Target, the ribonuclease P protein component from Desulfobotulus: MQGFFTKGDRLRKRGAFVKLSKTGTKVHSRYFLALFSGNAFSRPRVGITASRKVGNAVKRNRIKRLVREYFRTCGKMQVTGCLDIHVIAKREVVDQTSDRIFSSLQDLFEKIERRSGDLSA

Starting nanobody, numbered sequentially rather than by an antibody scheme: QLQLVESGGGLVQAGGSMRLSCAASGSFFTYADGWHRQAPGKQRELVAAILLGRGNYDDSVKGRFTISRDNTKNTVYLQMNSLKVEDTAVYYCARIEFTSDSAYYYWGQGTQVTVSS

The predicted pose of the binder on its target:
């Protein structure tokens, strides 16, 4: 029952996604794009989009699961701010190994932390 | 079945150091290793995690604890320096194995760390 990824960790509301698309800061890694901004909650939250360009439902669900697991184990601790983060899988993620996917996520979250430090005022 | 065996816990004076070890019996795919702790009357909390050579730390232990991994021994370590009484807890090794379709969590039995003033 060890939940590193609780219900509160998930970015779910349509309004939060709309806010991110309008005002969020954008960063890229090899396989992912992220949009993020500060939130009024006491923790970072993550939402994931994997479109049909990254494969069928099984492949898309694998990508989403890997992103959630990365956030739970590493990404949550990589970011010090209370951020809403929308992670979007790129076509290049198709059929990539878990090692390469996690390396790209590590790069992505490093950029998020660096850019969030630049924007805190 | 994957098994995790912790060692290295015990009694230490405040300001002292201790190294915890966690030996794992196998891995098939990419995995993350972590150390959690549970103090009396408190929830279990993630203290440090390592994935692809990068350690990540809870704010309460940054600069004092270091997580590392020896792939040839399939062993993860937690070096704990400048220990405080509030670090007293049962420390649990955890591994998350990522297969093509699933993520599986494995836990050790825990090792007691007691920091005396």
């Amino acid at each position: 029952m060890q939940g590193f990824f609780t219900k509160g960790d998930r970015l779910r509301k349509r309004g939060a996604f709309v806010k991110l698309s309008k005002t969020g800061t954008k960063v890229h890694s090899r396989y992912f794009l992220a949009l993020f901004s500060g939130n009024a909650f006491s923790r970072p939250r993550v939402g994931i989009t994997a479109s049909r360009k990254v494969g069928n439902a099984v492949k898309r669900n694998r990508i989403k699961r890997l992103v959630r697991e990365y956030f739970r184990t590493c990404g949550k601790m990589q970011v010090t701010g209370c951020l809403d983060i929308h992670v979007i899988a790129k076509r290049e993620v198709v059929d990539q190994t878990s090692d390469r996917i996690f390396s790209s996520l590590q790069d992505l979250f490093e950029k998020i932390e660096r850019r969030s430090g630049d924007l805190s005022a | 079945q994957l098994q995790l065996v912790e060692s290295g816990g015990g009694l230490v004076q405040a300001g002292g150091s201790m190294r915890l070890s966690c030996a794992a019996s196998g891995s098939f795919f990419t995995y993350a290793d972590g150390w959690h702790r549970q103090a009396p009357g408190k929830q279990r909390e993630l203290v440090a995690a390592i994935l692809l050579g990068r350690g990540n730390y809870d704010d309460s232990v940054k600069g004092r604890f270091t997580i590392s991994r020896d792939n040839t021994k399939n062993t993860v370590y937690l070096q704990m320096n400048s220990l405080k009484v509030e670090d007293t807890a049962v420390y649990y090794c955890a591994r998350i194995e990522f297969t093509s379709d699933s993520a599986y969590y494995y836990w050790g039995q825990g090792t007691q760390v007691t920091v005396s003033s």

All structures and binding outcomes here are computed predictions, not measurements.

## Round 1: D101W

So, the D101W variant versus the starting sequence: the variant is predicted to bind more weakly. In CDR3, D101 makes a backbone hydrogen bond to target R65, whereas the tryptophan variant cannot be placed with confidence. A backbone bond needs no particular side chain, so the trouble may be fitting a bulky indole into this loop. The start remains the parent sequence.

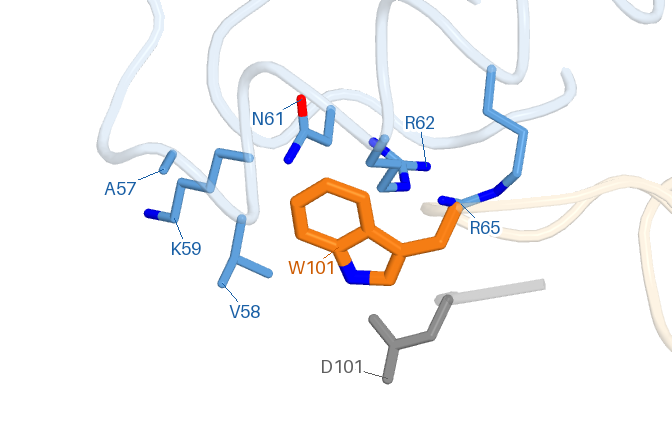
D101W laid onto the earlier design's pose, with the old side chain gray, the new one orange and target residues, including R62 and R65, blue. The close-ups each come from a single predicted structure, whose polar contacts are dashed; only those that persist from model to model count as bonds in the text.

## Round 2: Y31K

The predicted affinity of the Y31K variant, set against the parent sequence, comes out ahead. Neither tyrosine nor lysine at this CDR1 position keeps a steady hold on the target, and binder A103 loses its packing against target E69. The contacts do not explain the gain. Y31K is carried forward.

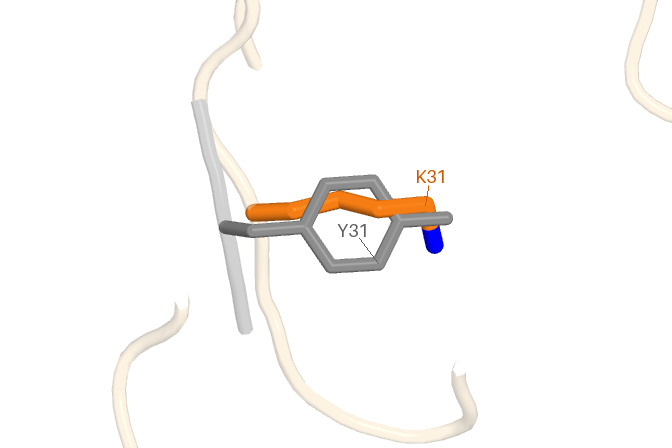
Y31K, with no target residue near enough to be drawn.

## Round 3: F98V

Variant F98V is predicted to be strongly affinity-lowering. In the parent sequence, the CDR3 ring of F98 lies against target L66, E69 and F102, all in helices. With valine, no reliable binding mode emerges. Valine is hydrophobic too, but probably too short to span this patch. F98 stays.

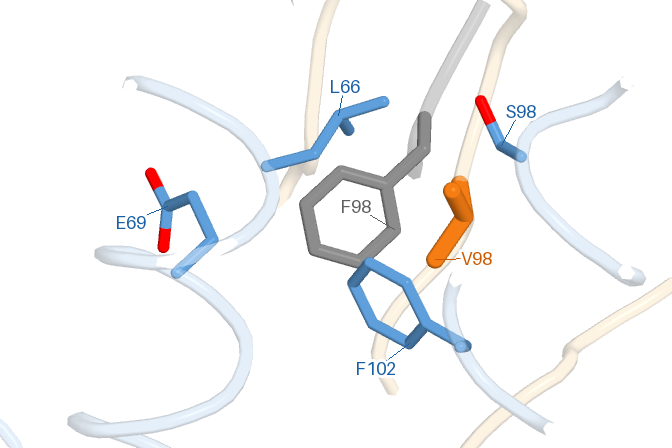
F98V beside target L66, E69, S98 and F102.

## Round 4: A103N

A103N yields a binder that, compared to the parent sequence, is expected to grip the target far more firmly. Alanine at this CDR3 position only grazes target R65, while asparagine rests against it and hydrogen-bonds to it. Binder T99 also gains a backbone hydrogen bond to R65, and binder L52 and I96 pick up packing with target D99 and E69, respectively. An amide oxygen is a good acceptor for arginine, and the pairing plausibly steadies the loop. A103N joins Y31K in the parent sequence.

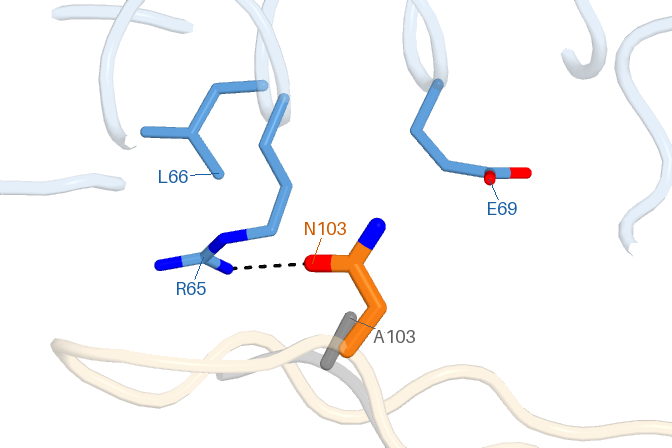
A103N with target R65, L66 and E69.

## Round 5: N103Q

Computed for N103Q: much weaker binding to the target. Where N103 packs and hydrogen-bonds with target R65, the glutamine variant has no dependable pose. The amide is still present but sits one methylene farther out, which suggests that reach matters as much as the functional group. N103 is retained.

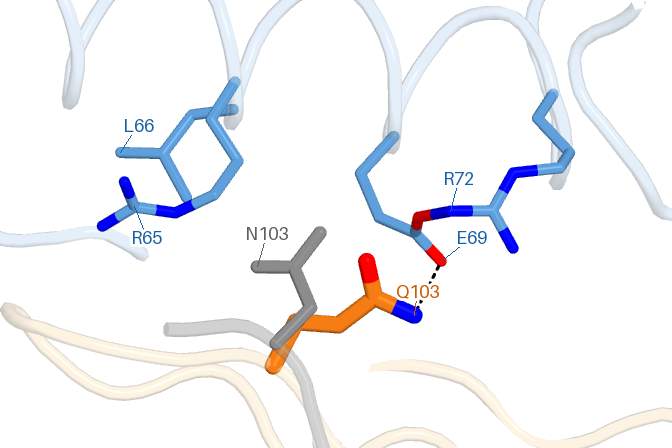
N103Q near target R65, L66, E69 and R72.

## Round 6: N103H

So, N103H versus the parent sequence: the variant is modelled as binding far more weakly. Its placement is too uncertain to say what becomes of the asparagine's contacts with target R65. Histidine can form hydrogen bonds, but its larger, rigid ring may present them at the wrong distance or angle. As with glutamine, the likely problem is geometry, and the mutation is dropped.

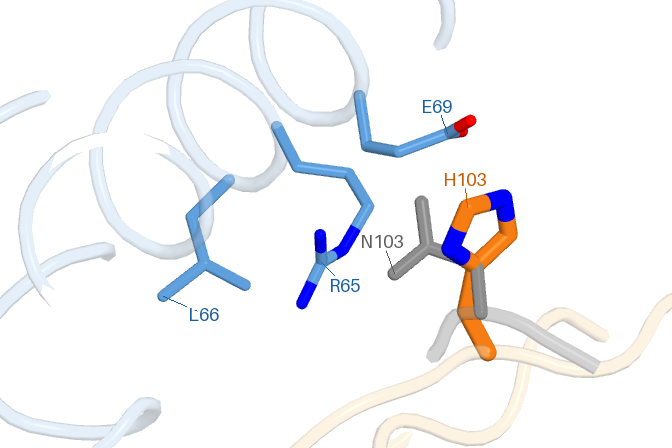
N103H alongside target R65, L66 and E69.

## Round 7: A32I

Set against the parent sequence, the computed affinity of A32I comes out ahead. The CDR1 alanine has no lasting target contact, but isoleucine reaches target T73. Binder T30 adds a hydrogen bond to the target D99 backbone and binder L51 meets target Q106, while binder R54 leaves target Q78. The larger aliphatic side chain probably fills space beside the helix that a methyl group leaves open. The parent sequence becomes Y31K+A32I+A103N.

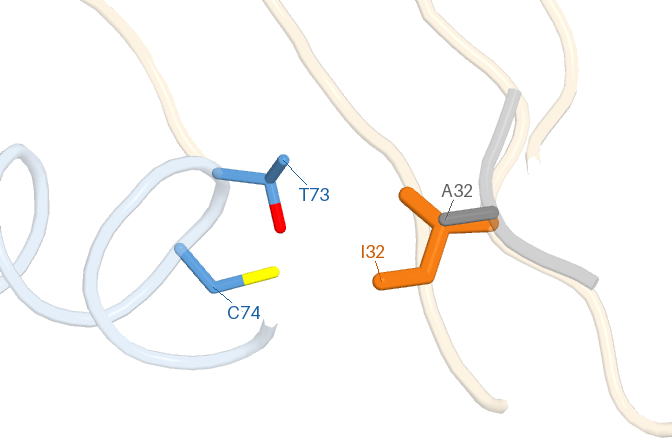
A32I next to target T73 and C74.

## Round 8: S100Y

Variant S100Y is predicted to be roughly affinity-preserving. Serine and tyrosine at this CDR3 position both make a backbone hydrogen bond to target R65. The tyrosine also leans on target R62, and binder R54 regains target Q78, with no evident benefit. The useful part of this residue seems to be its main chain. S100Y is not carried forward.

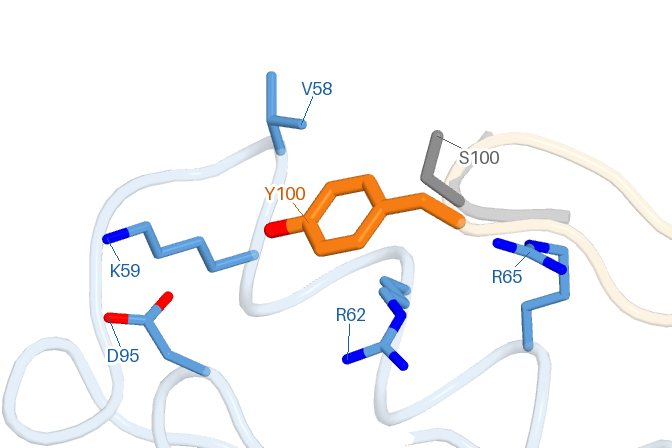
S100Y among target V58, K59, R62, R65 and D95.

## Round 9: F98S

F98S yields a binder predicted to hold the target much less firmly than the parent sequence does. The ring's packing against target L66, E69 and F102 gives way to glancing contact with target R65, L66, S98 and F102. Binder T30 also loses its packing with target S98 and F102 and its bond to the D99 backbone. New contacts, from binder I32 to target C74 and F102 and from binder R54 to target Q78, do not compensate. A small polar residue apparently leaves the hydrophobic patch poorly covered, and F98 is kept.

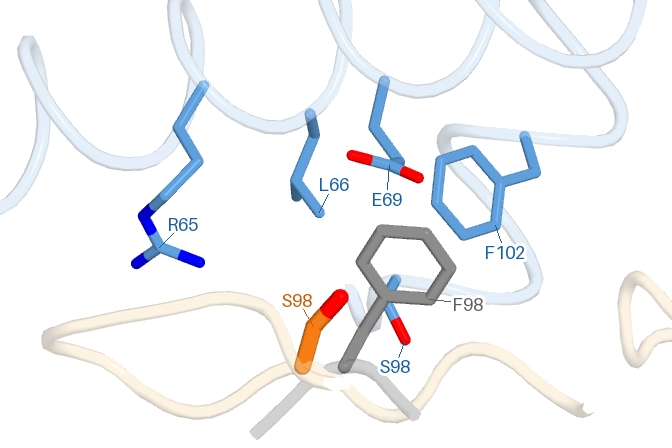
Binder mutation F98S facing target R65, L66, E69, S98 and F102.

## Round 10: D101Q

Computed for D101Q: essentially unaltered binding to the target. In the current parent sequence, D101 only brushes target R65, and glutamine does the same. The negative charge therefore looks dispensable, which fits bulk being the problem with tryptophan, although that was tried in an earlier background. The parent sequence is unchanged.

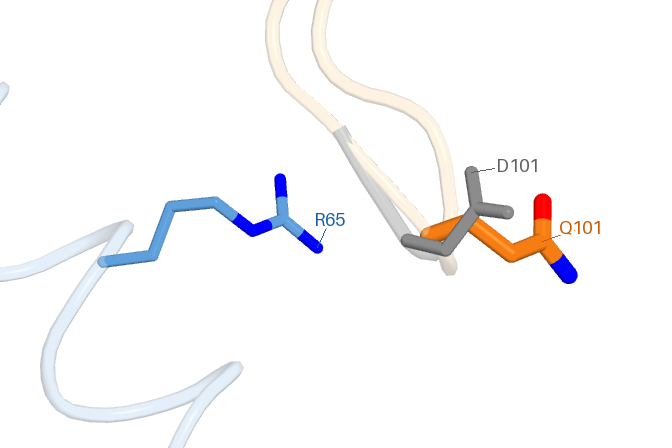
D101Q beside target R65.

## Round 11: T30N

So, the T30N variant versus the parent sequence: weaker binding is expected. T30 in CDR1 sits against target S98, D99 and F102 and hydrogen-bonds to the side chain and backbone of D99. Asparagine keeps the backbone bond and adds one to target S98, but gives up the packing and the D99 side-chain bond. Binder L51 loses target Q106, while binder A49 and R54 gain target T73 and Q78, respectively. Polar contacts alone seem a poor substitute for threonine's close fit, so T30 stays.

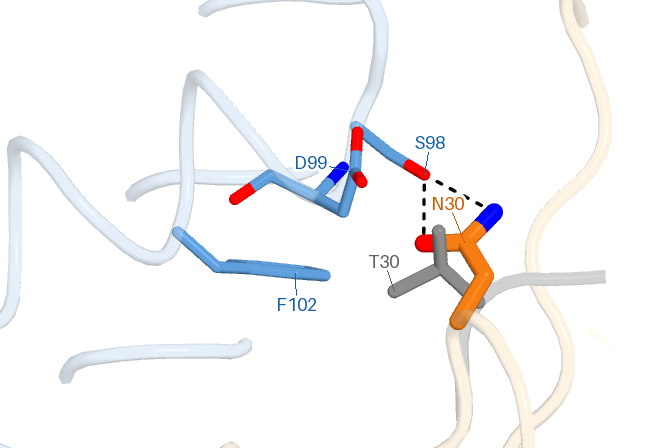
T30N with target S98, D99 and F102.

## Round 12: R54G

The modelled affinity of R54G, set against the parent sequence, comes out far behind. R54 in CDR2 lies along target Q106 and E110 and forms a salt bridge with E110, whereas glycine makes no stable contact. Binder L51 also loses target Q106, and framework K62 loses its hydrogen bond to the target M77 backbone. Those wider losses suggest that the cost may come from glycine loosening the loop, rather than simply from the missing arginine contacts. The mutation is dropped.

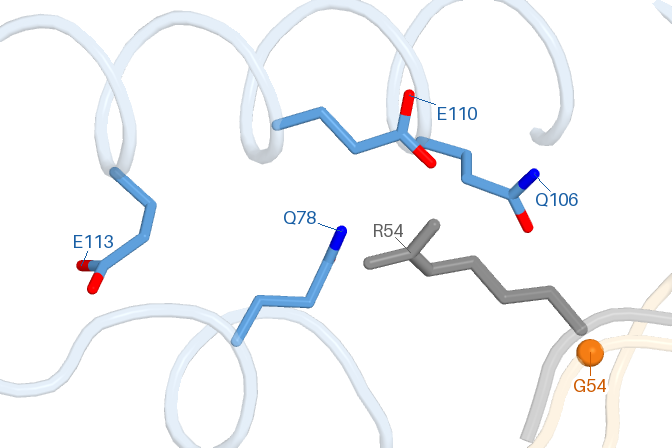
R54G near target Q78, Q106, E110 and E113.

## Round 13: Y57F

Variant Y57F is computed to be about affinity-neutral. This CDR2 residue only skims target M77, with or without its hydroxyl, and binder R54 picks up target Q78 in the variant. The hydroxyl appears to contribute little at this edge of the interface. The parent sequence keeps Y57.

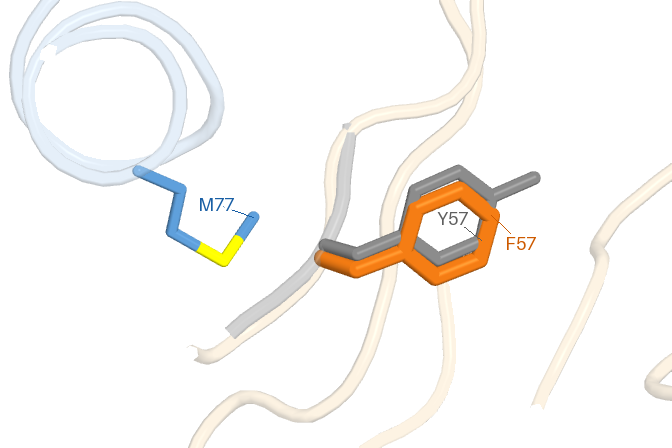
Y57F next to target M77.

## Round 14: T30L

T30L yields a binder whose predicted grip is less firm than that of the parent sequence. Leucine preserves the packing against target S98, D99 and F102, but the hydrogen bonds to D99 disappear, and binder L51 slips off target Q106. This complements T30N, which keeps some hydrogen bonding and loses the packing. Threonine probably suits the site because it supplies a hydroxyl and a compact nonpolar surface together. It is retained.

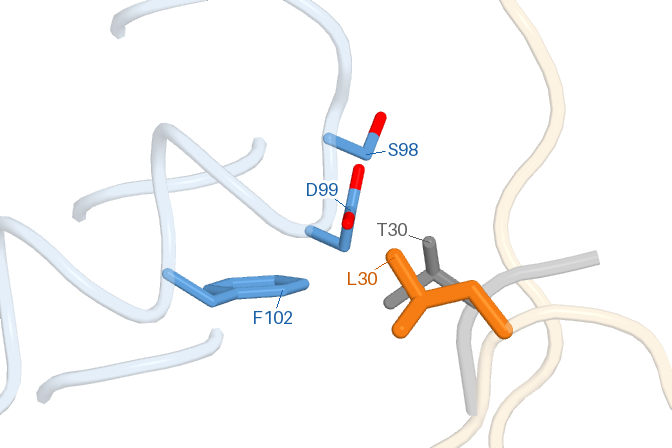
T30L against target S98, D99 and F102.

## Round 15: R54S

Computed for R54S: about the same binding as the parent sequence. Serine loses the salt bridge to target E110 and scarcely reaches Q106, while binder R44 and W107 gain contact with target Q2. The salt bridge thus appears inessential, though the new contacts could be offsetting its loss. Since serine is tolerated where glycine is not, backbone flexibility remains a plausible reading of R54G. R54S is not adopted.

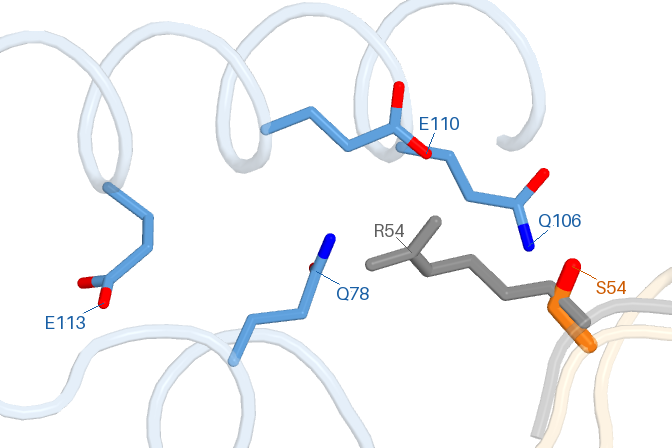
R54S alongside target Q78, Q106, E110 and E113.

## Round 16: F98G

So, F98G versus the parent sequence: the variant is predicted to bind far more weakly. Glycine removes the ring that covers target L66, E69 and F102, and no trustworthy pose results. Added flexibility may contribute, but valine and serine also fare badly, so loss of the large side chain is the likely common cause. F98 remains.

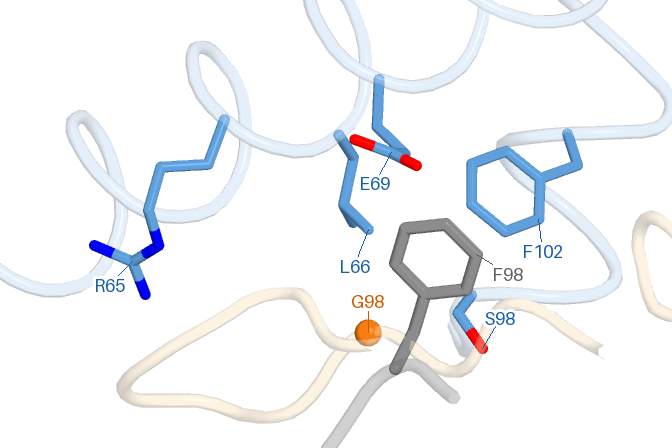
F98G with target R65, L66, E69, S98 and F102.

## Overall best and target preferences

The best design is Y31K+A32I+A103N, with a confidently modelled interface and far stronger predicted binding than the start.

Its sequence: QLQLVESGGGLVQAGGSMRLSCAASGSFFTKIDGWHRQAPGKQRELVAAILLGRGNYDDSVKGRFTISRDNTKNTVYLQMNSLKVEDTAVYYCARIEFTSDSNYYYWGQGTQVTVSS

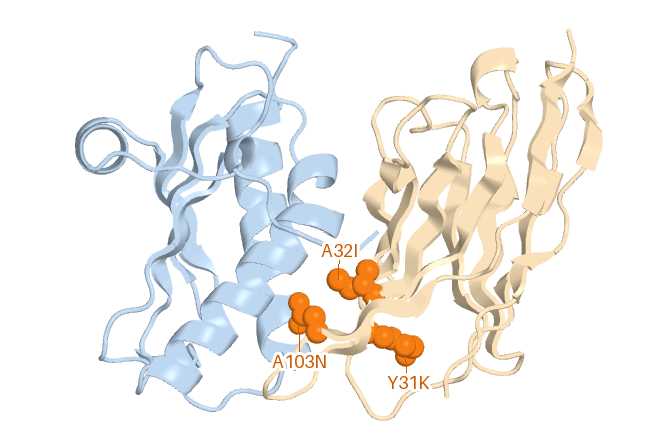
The whole final complex, with the target pale blue, the binder pale orange and the side chains of Y31K+A32I+A103N as orange spheres.

The predictions favor a binder that covers the target's helical face with hydrophobic side chains. Binder position 98 does best with phenylalanine against target L66, E69 and F102, and position 32 prefers isoleucine to alanine beside target T73. Binder L46, L51, L52 and I96 extend this packing, and binder Y105 hydrogen-bonds to target E69, though none of these is varied.

The favored polar residues are compact: asparagine at binder 103 for target R65, which the backbone of binder T99, S100 and S102 also engages, and threonine at binder 30 to both pack and hydrogen-bond at target D99. Lysine is favored over tyrosine at binder 31 for no visible reason, while S100Y, D101Q, Y57F and R54S make little predicted difference.

In the binder, the predictions argue against small residues at 98, glutamine or histidine at 103, asparagine or leucine at 30, tryptophan at 101 and glycine at 54.